# Antibody substitutions against a phage protein

Target, a phage protein: MKTPHRIKLYIDKGTPKYNPTTGEYEQVEGMYKVVPCFVNAISQSKVFEEYGDRTQKVIVCRFNQEQVSFVQAEYQGALYEPVEAIDAPIKGSVRLRKVVE

Starting antibody Fv, numbered sequentially along each chain: VH: QVQLVQSGAEVKKPGSSVKVSCKASGYTFTRSEISWVRQAPGQGLEYLGYIIVGVGMTNYNDKFKGRVTITADKSTSTAYMELSSLRSEDTAVYYCARGEWVKNPSPMDVWGQGTMVTVSS VL: DVVMTQSPLSLPVTLGQPASISCRSSQSLDDPNFPPELYWFQQRPGQSPRRLIYKVSNRDSGVPDRFSGSGSGTDFTLKISRVEAEDVGVYYCMQSEQDPYTFGQGTKLEIK

Structure prediction before any mutation:
């Protein structure tokens, strides 16, 4: 399969950590990797059929290789999260919904 | 102070296996990847695979499919590469190299000193 | 596999003169949202490789500013503005855009 797209996969997002020596919170960087993939959007009518909510934007992200579990993804400047919890390395594809306010 | 220190040179017979260690220090081992690269005498660099240390997921070059196993021991901050069914063409220096996964993820920014593996009959 | 082709394979240079090494990939490394995953390594005689340049043009810490990288698509270049004796060694490009990671054949830089 050709993988013309790139997606940022966050293994974790990093949480600020308190430093008792300085009395301040220090920023901890999240872990991520940019990987090749193939992305398709799911039509709004199909989103409604499967999830009952036409307002969700859902994409399918396909990988040529097994991928690490992740908590969020960034694609084309927008954040996505897995539609279903990921308990094991991803084999083939994953559905991601756009994170909204 | 980031450092990767590899195990010593090995002489092996064809058909046997070798396991090379790579001990990391000076950074958070579990927030990185360790890649393995080899170099036959007088030759260029050849990628073998990597491990994402924190989650234990591996990626292998298909050329070595079934012969290379990459593992990590988080408690000792040590990665391992095992190559089985050795042949004379596997004679090479084997390197481990760190890939950073935070801030600006990129492969192979720090390298070990290399481990010479000689396969001879 | 993405094939990385370096030229020249042997590069004799006079001290203090510039040097230029070309690296060509068998397919484009461009992406609209991310820099190409193209890297340059230096291997001095008897030493491990050392990364010089990451993602086309970014110098690693401790790398002298006489080293610079550029390029896009399939064509990438490492330049040394003024070659010094310590620059002797073999230079490799590498891509990590597609699996497996692949290196160029290497360019041996020598002082003539």
């Amino acid at each position: 399969m050709k993988t013309p797209h790139r997606i940022k996969l966050y293994i974790d997002k990093g949480t600020p950590k308190y430093n008792p020596t300085t009395g301040e919170y220090e920023q901890v960087e999240g872990m991520y990797k940019v990987v090749p993939c193939f992305v398709n959007a799911i039509s709004q009518s199909k989103v409604f059929e499967e999830y009952g909510d036409r307002t969700q934007k859902v994409i399918v992200c396909r990988f040529n290789q097994e991928q690490v579990s992740f908590v969020q993804a960034e694609y084309q400047g927008a954040l996505y999260e897995p539609v279903e919890a990921i308990d094991a390395p991803i084999k083939g594809s994953v559905r991601l919904r756009k994170v909204v306010e | 102070q980031v450092q990767l220190v590899q195990s010593g040179a090995e002489v092996k017979k064809p058909g046997s296996s070798v396991k090379v260690s790579c001990k990391a220090s000076g950074y958070t081992f579990t927030r990185s990847e360790i890649s393995w690269v080899r170099q036959a005498p007088g030759q260029g660099l050849e990628y073998l695979g990597y491990i994402i240390v924190g989650v234990g997921m591996t990626n292998y070059n298909d050329k070595f499919k079934g012969r290379v196993t990459i593992t990590a021991d988080k408690s000792t901050s040590t990665a391992y590469m095992e190559l089985s069914s050795l042949r004379s063409e596997d004679t090479a220096v084997y390197y481990c190299a760190r890939g950073e996964w935070v801030k600006n993820p990129s492969p192979m920014d720090v390298w070990g000193q290399g481990t010479m593996v000689t396969v001879s009959s | 596999d993405v094939v990385m082709t370096q030229s020249p394979l042997s590069l004799p240079v006079t001290l203090g003169q510039p040097a230029s090494i070309s690296c060509r990939s068998s397919q484009s490394l461009d992406d609209p949202n991310f820099p190409p995953e193209l890297y340059w390594f230096q291997q001095r005689p008897g030493q491990s490789p050392r990364r010089l340049i990451y993602k086309v043009s970014n110098r690693d810490s401790g790398v002298p500013d006489r080293f610079s990288g550029s390029g896009s698509g399939t064509d990438f270049t490492l330049k040394i503005s003024r070659v010094e004796a310590e620059d002797v060694g073999v230079y490799y490009c590498m891509q990590s855009e597609q699996d497996p990671y692949t290196f160029g054949q290497g360019t041996k830089l020598e002082i003539k």

All structures and effects of substitutions below were computed predictions, not measurements.

## Round 1

The first variant was VH R31->Y/VL F34->V/VL D99->Y. VH R31 had formed a salt bridge with target D12, hydrogen-bonded to the backbone of target E29 and touched target M31. VL F34 had rested against target R6 and V34, and VL D99 against target Q65.

The predicted effect on binding was strongly unfavorable, so the starting design remained the current lead. The variant could not be placed reliably on the target. Losing a charge pair and an aromatic contact together may have been too costly.

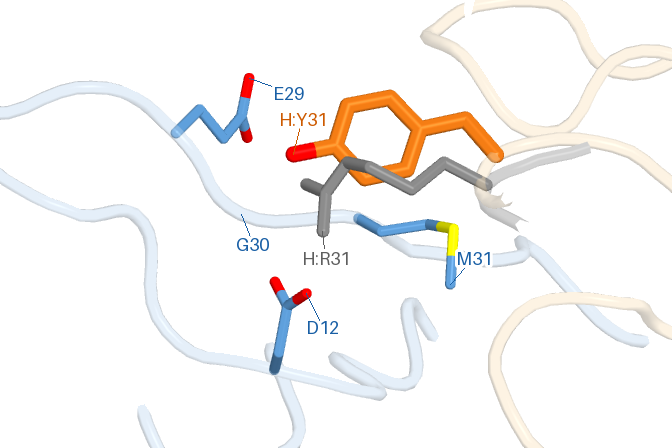
VH R31->Y, with the old side chain gray, the new one orange, and target D12, E29, G30 and M31 blue. Throughout, dashed lines are the polar contacts of just the one model drawn; a bond that most other predictions lack is treated as absent in the text.

## Round 2

VH R31->Y/VL E37->D again replaced the arginine paired with target D12, and shortened a glutamate that had no consistent target contact.

The predicted binding verdict: much worsened. Again no dependable pose emerged. The shared VH substitution was a suspect, but it had not been tested alone.

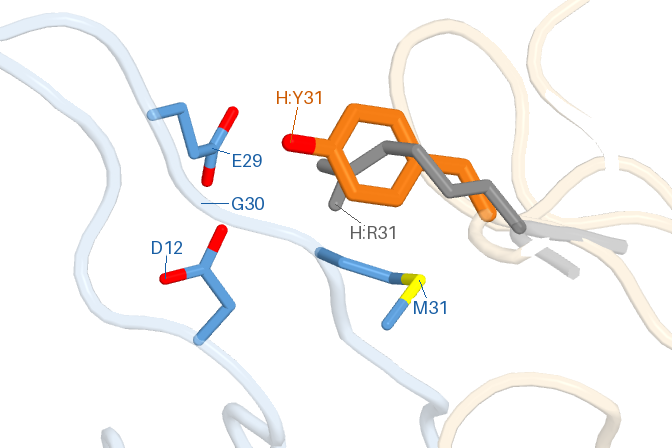
VH R31->Y beside target D12, E29, G30 and M31.

## Round 3

Next came VH P105->E/VL Q98->H/VL D99->Q. The proline had lain against target Y32, the glutamine had grazed target T3 and P36, and the aspartate had touched target Q65.

In the prediction, the combination seemed highly unfavorable to binding. Its placement was too uncertain to assign contacts. Proline often fits well against an aromatic ring, and a flexible, charged glutamate may have been a poor replacement.

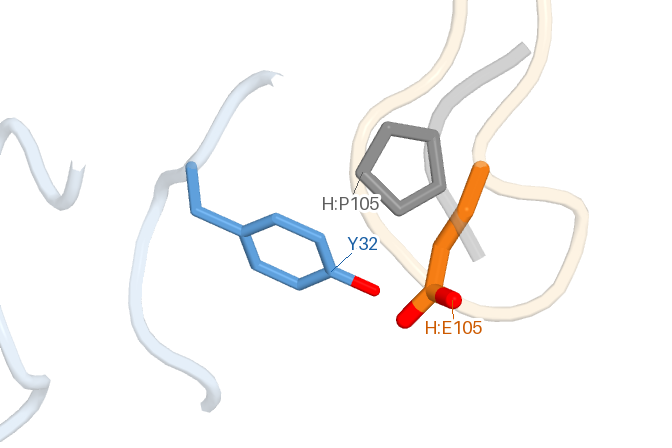
VH P105->E near target Y32, with the variant superimposed on the earlier design's pose.

## Round 4

VH R31->Y/VL E97->N/VL D99->Y replaced the salt-bridge partners of target D12 and R6, along with the aspartate beside target Q65.

The computed effect on binding was favorable, and this variant became the current lead. VH Y31 touched target M31, VL N97 lay against target R6, and VL Y99 reached target P36 as well as Q65. VL Q98 gained hydrogen bonds to target T3, and VL N33 met target Q76. Meanwhile, VH Y50 lost its hydrogen bond to target K33, VH W101 its backbone bond to target Y32, and VH V102 its contact with target M31.

The new VL contacts may have outweighed these losses, although no single substitution could be credited. VH Y31 was evidently acceptable in this company.

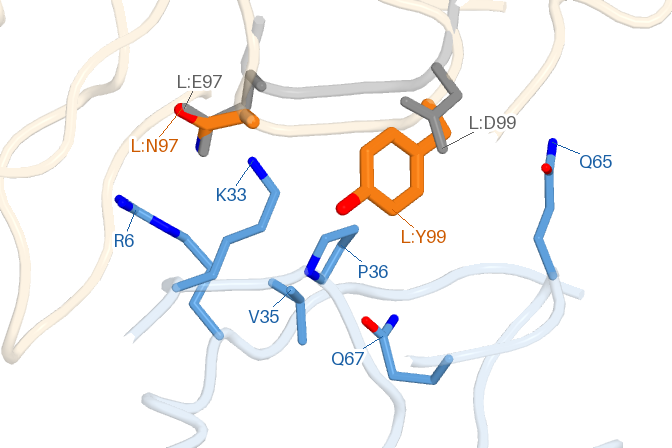
VL D99->Y/VL E97->N among target R6, K33, V35, P36, Q65 and Q67.

## Round 5

VH W101->V/VL L29->Q changed a CDR-H3 tryptophan that had covered target I11, Y32 and K33, and a leucine that had only brushed target R6.

The modelled binding verdict: improved, and both substitutions were carried forward. VH V101 touched target M31 and restored the backbone-to-backbone hydrogen bond with target Y32, while VH V102 regained target M31. VL Q29 stayed peripheral. The smaller VH side chain probably let the loop settle against the target strand.

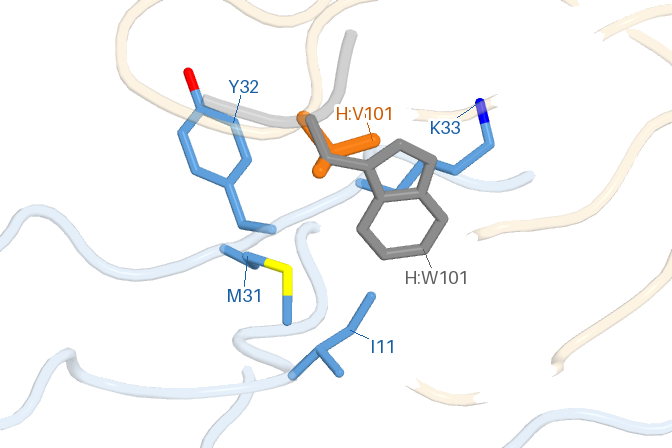
VH W101->V beside target I11, M31, Y32 and K33.

## Round 6

In VH V102->T/VL P35->A, the outgoing valine had contacted target M31, and the proline's backbone had hydrogen-bonded to target R6.

The pair seemed inconsequential for predicted binding, and the current lead was retained. VH T102 only skimmed target E29, G30 and M31, and VL A35 made no lasting contact. The original interactions may therefore have contributed little.

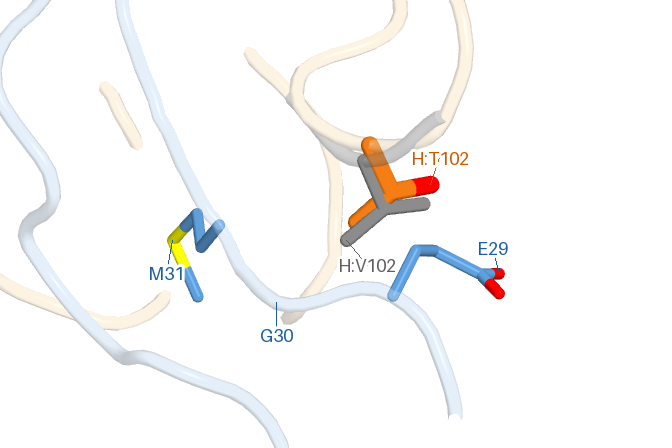
VH V102->T near target E29, G30 and M31.

## Round 7

VH M57->L/VL Q98->H replaced a methionine lying across target Q67 and V68 and a glutamine hydrogen-bonded to target T3.

The expected effect on binding was strongly unfavorable. VH L57 kept only target V68, and VL H98 rested on target P36 without bonding to T3. VL Y99 lost target P36 and VH N59 lost its hydrogen bond to target Q65, although VL D31 gained one to the backbone of target R6. Leucine's shorter reach, or histidine displacing the neighboring tyrosine, could have been responsible.

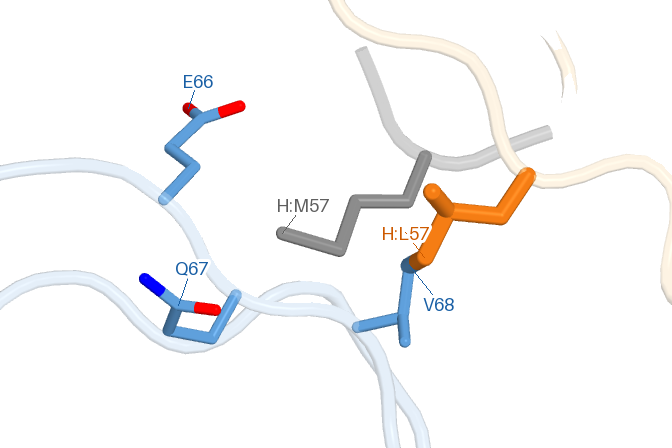
VH M57->L beside target E66, Q67 and V68.

## Round 8

The next variant was VH K103->V/VL Y99->F. The lysine had touched target E29 and bonded through its backbone to target Y32. The tyrosine had contacted target P36 and Q65.

The computed binding verdict: much worsened. Without a trustworthy pose, the cause remained open. A branched valine might have strained CDR-H3, or the tyrosine hydroxyl might have mattered near polar target Q65.

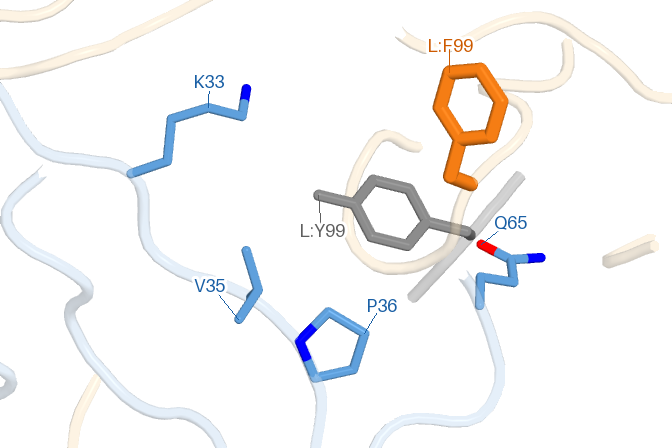
VL Y99->F near target K33, V35, P36 and Q65.

## Round 9

VH K103->N/VL N33->D/VL Y99->L revisited the lysine beside target E29 and Y32 and the tyrosine beside target P36 and Q65. It also changed the asparagine touching target Q76.

Placed in the current lead, the set appeared unfavorable to predicted binding. VH N103 had no persistent contact, VL D33 scarcely reached target Q76, and VL L99 offered only a backbone hydrogen bond to target Q65. Nearby, VL Q98 gained contact with target P36 but lost its bond to the backbone of target T3. Reduced packing at the substituted positions plausibly contributed.

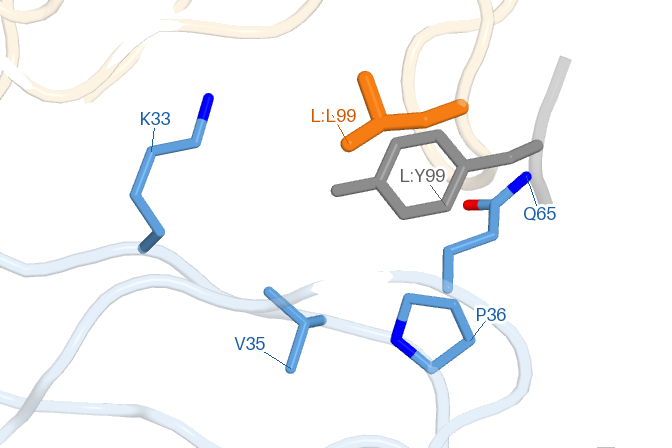
VL Y99->L near target K33, V35, P36 and Q65.

## Round 10

In VH T30->Q/VH Y31->M/VL Y101->L, both old VH residues had grazed target M31, with VH Y31 also brushing target V28. VL Y101 had hydrogen-bonded to target K33.

The predicted effect on binding was unfavorable. VH Q30 remained marginal, while VH M31 and VL L101 made no stable contact. Leucine lacks a hydroxyl, so the missing bond to target K33 was a likely, though not isolated, cause.

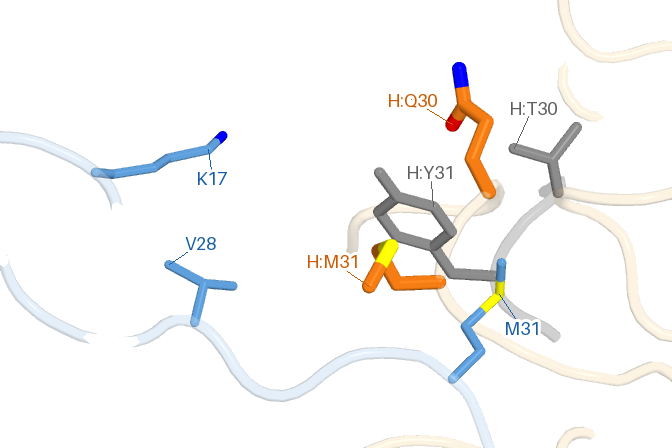
VH Y31->M/VH T30->Q near target K17, V28 and M31.

## Round 11

VH Y31->F/VH K103->A/VL N33->D altered the tyrosine near target V28 and M31, the lysine contacting target E29 and Y32, and the asparagine against target Q76.

The modelled binding verdict: worsened. VH F31 had no regular contact, and VL D33 still touched target Q76. VH A103 kept the backbone bond to target Y32 but lost target E29. Removing a positive side chain near that glutamate may have hurt, as in rounds 8 and 9, though other substitutions always accompanied it.

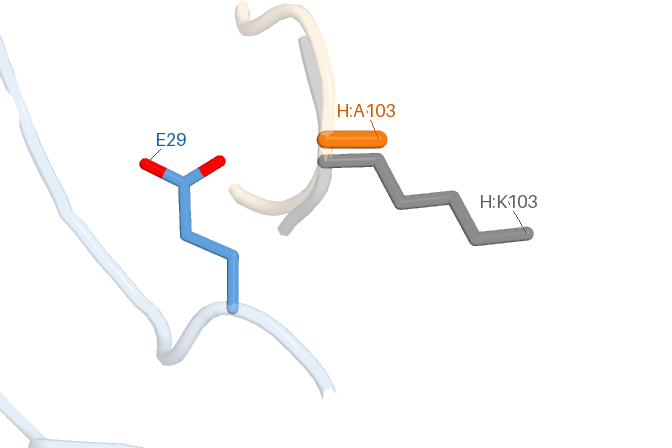
VH K103->A beside target E29.

## Round 12

VH T30->V/VH V101->Y replaced a threonine at the edge of target M31 and the valine that had contacted M31 while pairing backbones with target Y32.

The changes seemed unfavorable to computed binding. VH V30 stayed peripheral. VH Y101 spread over target I11, M31, Y32 and K33, but the backbone hydrogen bond disappeared. Broader side-chain contact apparently did not compensate.

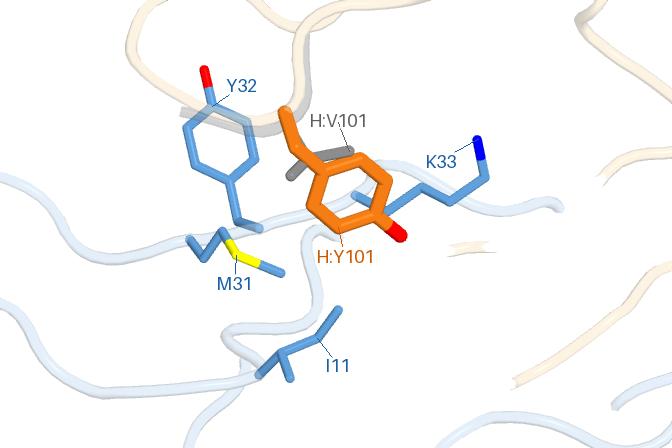
VH V101->Y beside target I11, M31, Y32 and K33.

## Round 13

VH M57->Y/VH V101->L changed the methionine on target Q67 and V68, together with the valine touching target M31 and bonded to target Y32.

The predicted effect on binding was strongly favorable, making this the current lead. VH Y57 hydrogen-bonded to target E66 and lay against target E66, V68 and P89. VH L101 added target K33 while preserving valine's interactions. VH I52 met target V68, VL N97 met target P36, and VL D31 bonded to the backbone of target R6. Hydrogen bonds from VH N59 to target Q65 and VL Q98 to target T3 were lost, suggesting that they were dispensable.

Tyrosine probably suited this partly polar, partly hydrophobic patch, while leucine added contact without disturbing the backbone. Their contributions could not be separated.

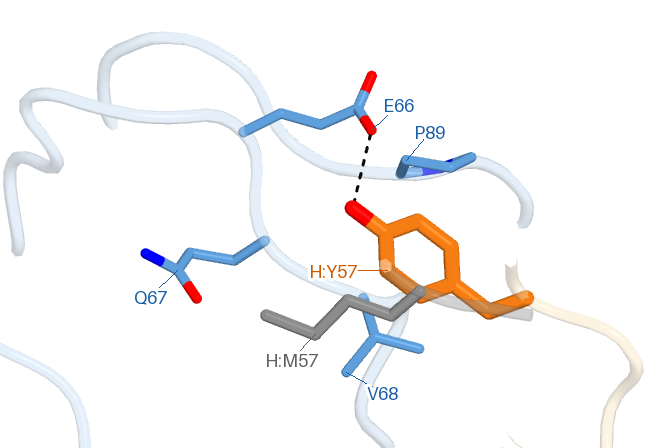
VH M57->Y among target E66, Q67, V68 and P89.

## Round 14

In VH L101->F/VL N97->Y, the leucine had touched target M31 and K33 and paired backbones with target Y32. The asparagine had rested on target P36.

The expected binding verdict: much worsened. VH F101 covered target I11, M31, Y32 and K33 without the backbone bond, and VH V102 lost target M31. VL Y97 retained target P36. As in round 12, an aromatic ring may have held CDR-H3 away from the strand, although the bulkier VL residue could also have contributed.

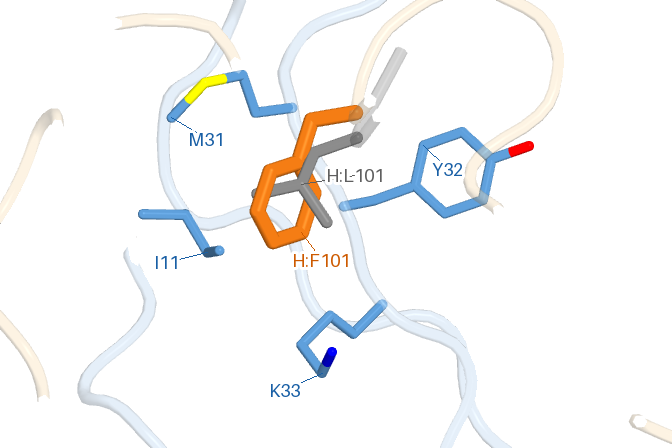
VH L101->F beside target I11, M31, Y32 and K33.

## Round 15

VH P105->L/VL Q98->T replaced the proline against target Y32 and a glutamine now only lightly touching target T3, P36 and Q65.

The pair seemed highly unfavorable to predicted binding and was not kept. VH L105 lost steady contact and VL T98 merely brushed target Q65, although VH Y31 settled against target M31. Together with round 3, this suggested a role for proline's shape or rigidity, but VL Q98 had changed both times.

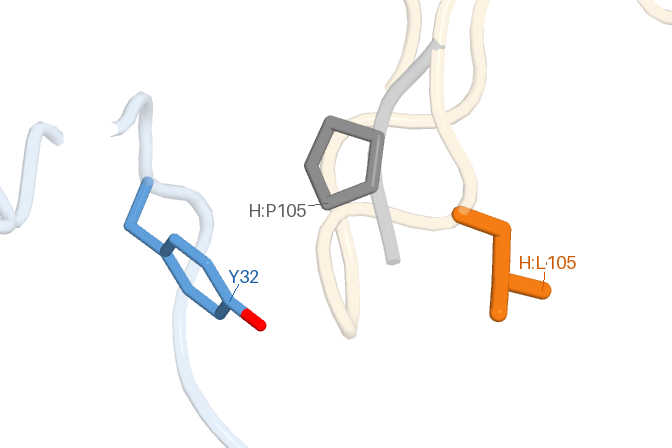
VH P105->L beside target Y32.

## What the predictions favored

The best design came from round 13: VH: QVQLVQSGAEVKKPGSSVKVSCKASGYTFTYSEISWVRQAPGQGLEYLGYIIVGVGYTNYNDKFKGRVTITADKSTSTAYMELSSLRSEDTAVYYCARGELVKNPSPMDVWGQGTMVTVSS VL: DVVMTQSPLSLPVTLGQPASISCRSSQSQDDPNFPPELYWFQQRPGQSPRRLIYKVSNRDSGVPDRFSGSGSGTDFTLKISRVEAEDVGVYYCMQSNQYPYTFGQGTKLEIK

It carried VH R31->Y/VH M57->Y/VH W101->L/VL L29->Q/VL E97->N/VL D99->Y. Its interface was modelled confidently, and its predicted binding was far better than that of the start.

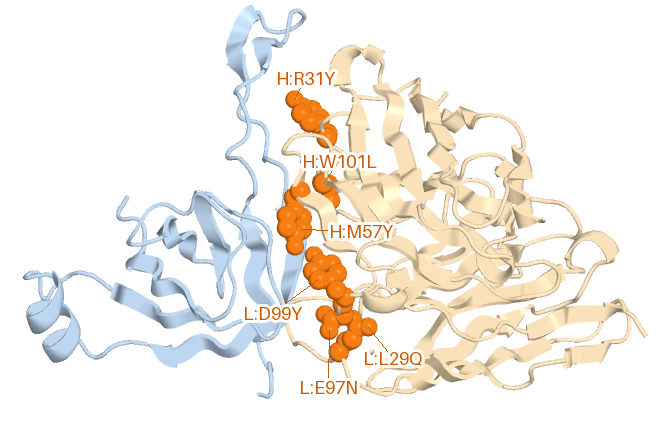
The whole final complex, with the target pale blue, the binder pale orange and side chains differing from the start as orange spheres.

Along the target strand from M31 to K33, the predictions favored an aliphatic residue at VH 101, leucine or valine, with its backbone bonded to target Y32. They also favored retaining VH K103 and VH P105. Target K33 was met by an acid, VH E33, by the ring of VH Y50 and by a hydrogen bond from VL Y101.

Around that center, the favored design placed tyrosine at VH 57 against target E66, V68 and P89, and tyrosine at VL 99 against target Q65. Hydrophobic VH I52 and V55 covered target I11, compact VL N97 touched target P36, and VL D31 and F34 engaged target R6.

The predictions argued against returning an aromatic ring to VH 101, shortening VH 57 to leucine, or removing the tyrosines at VL 99 and VL 101. Because substitutions always came in groups, each preference remained an inference.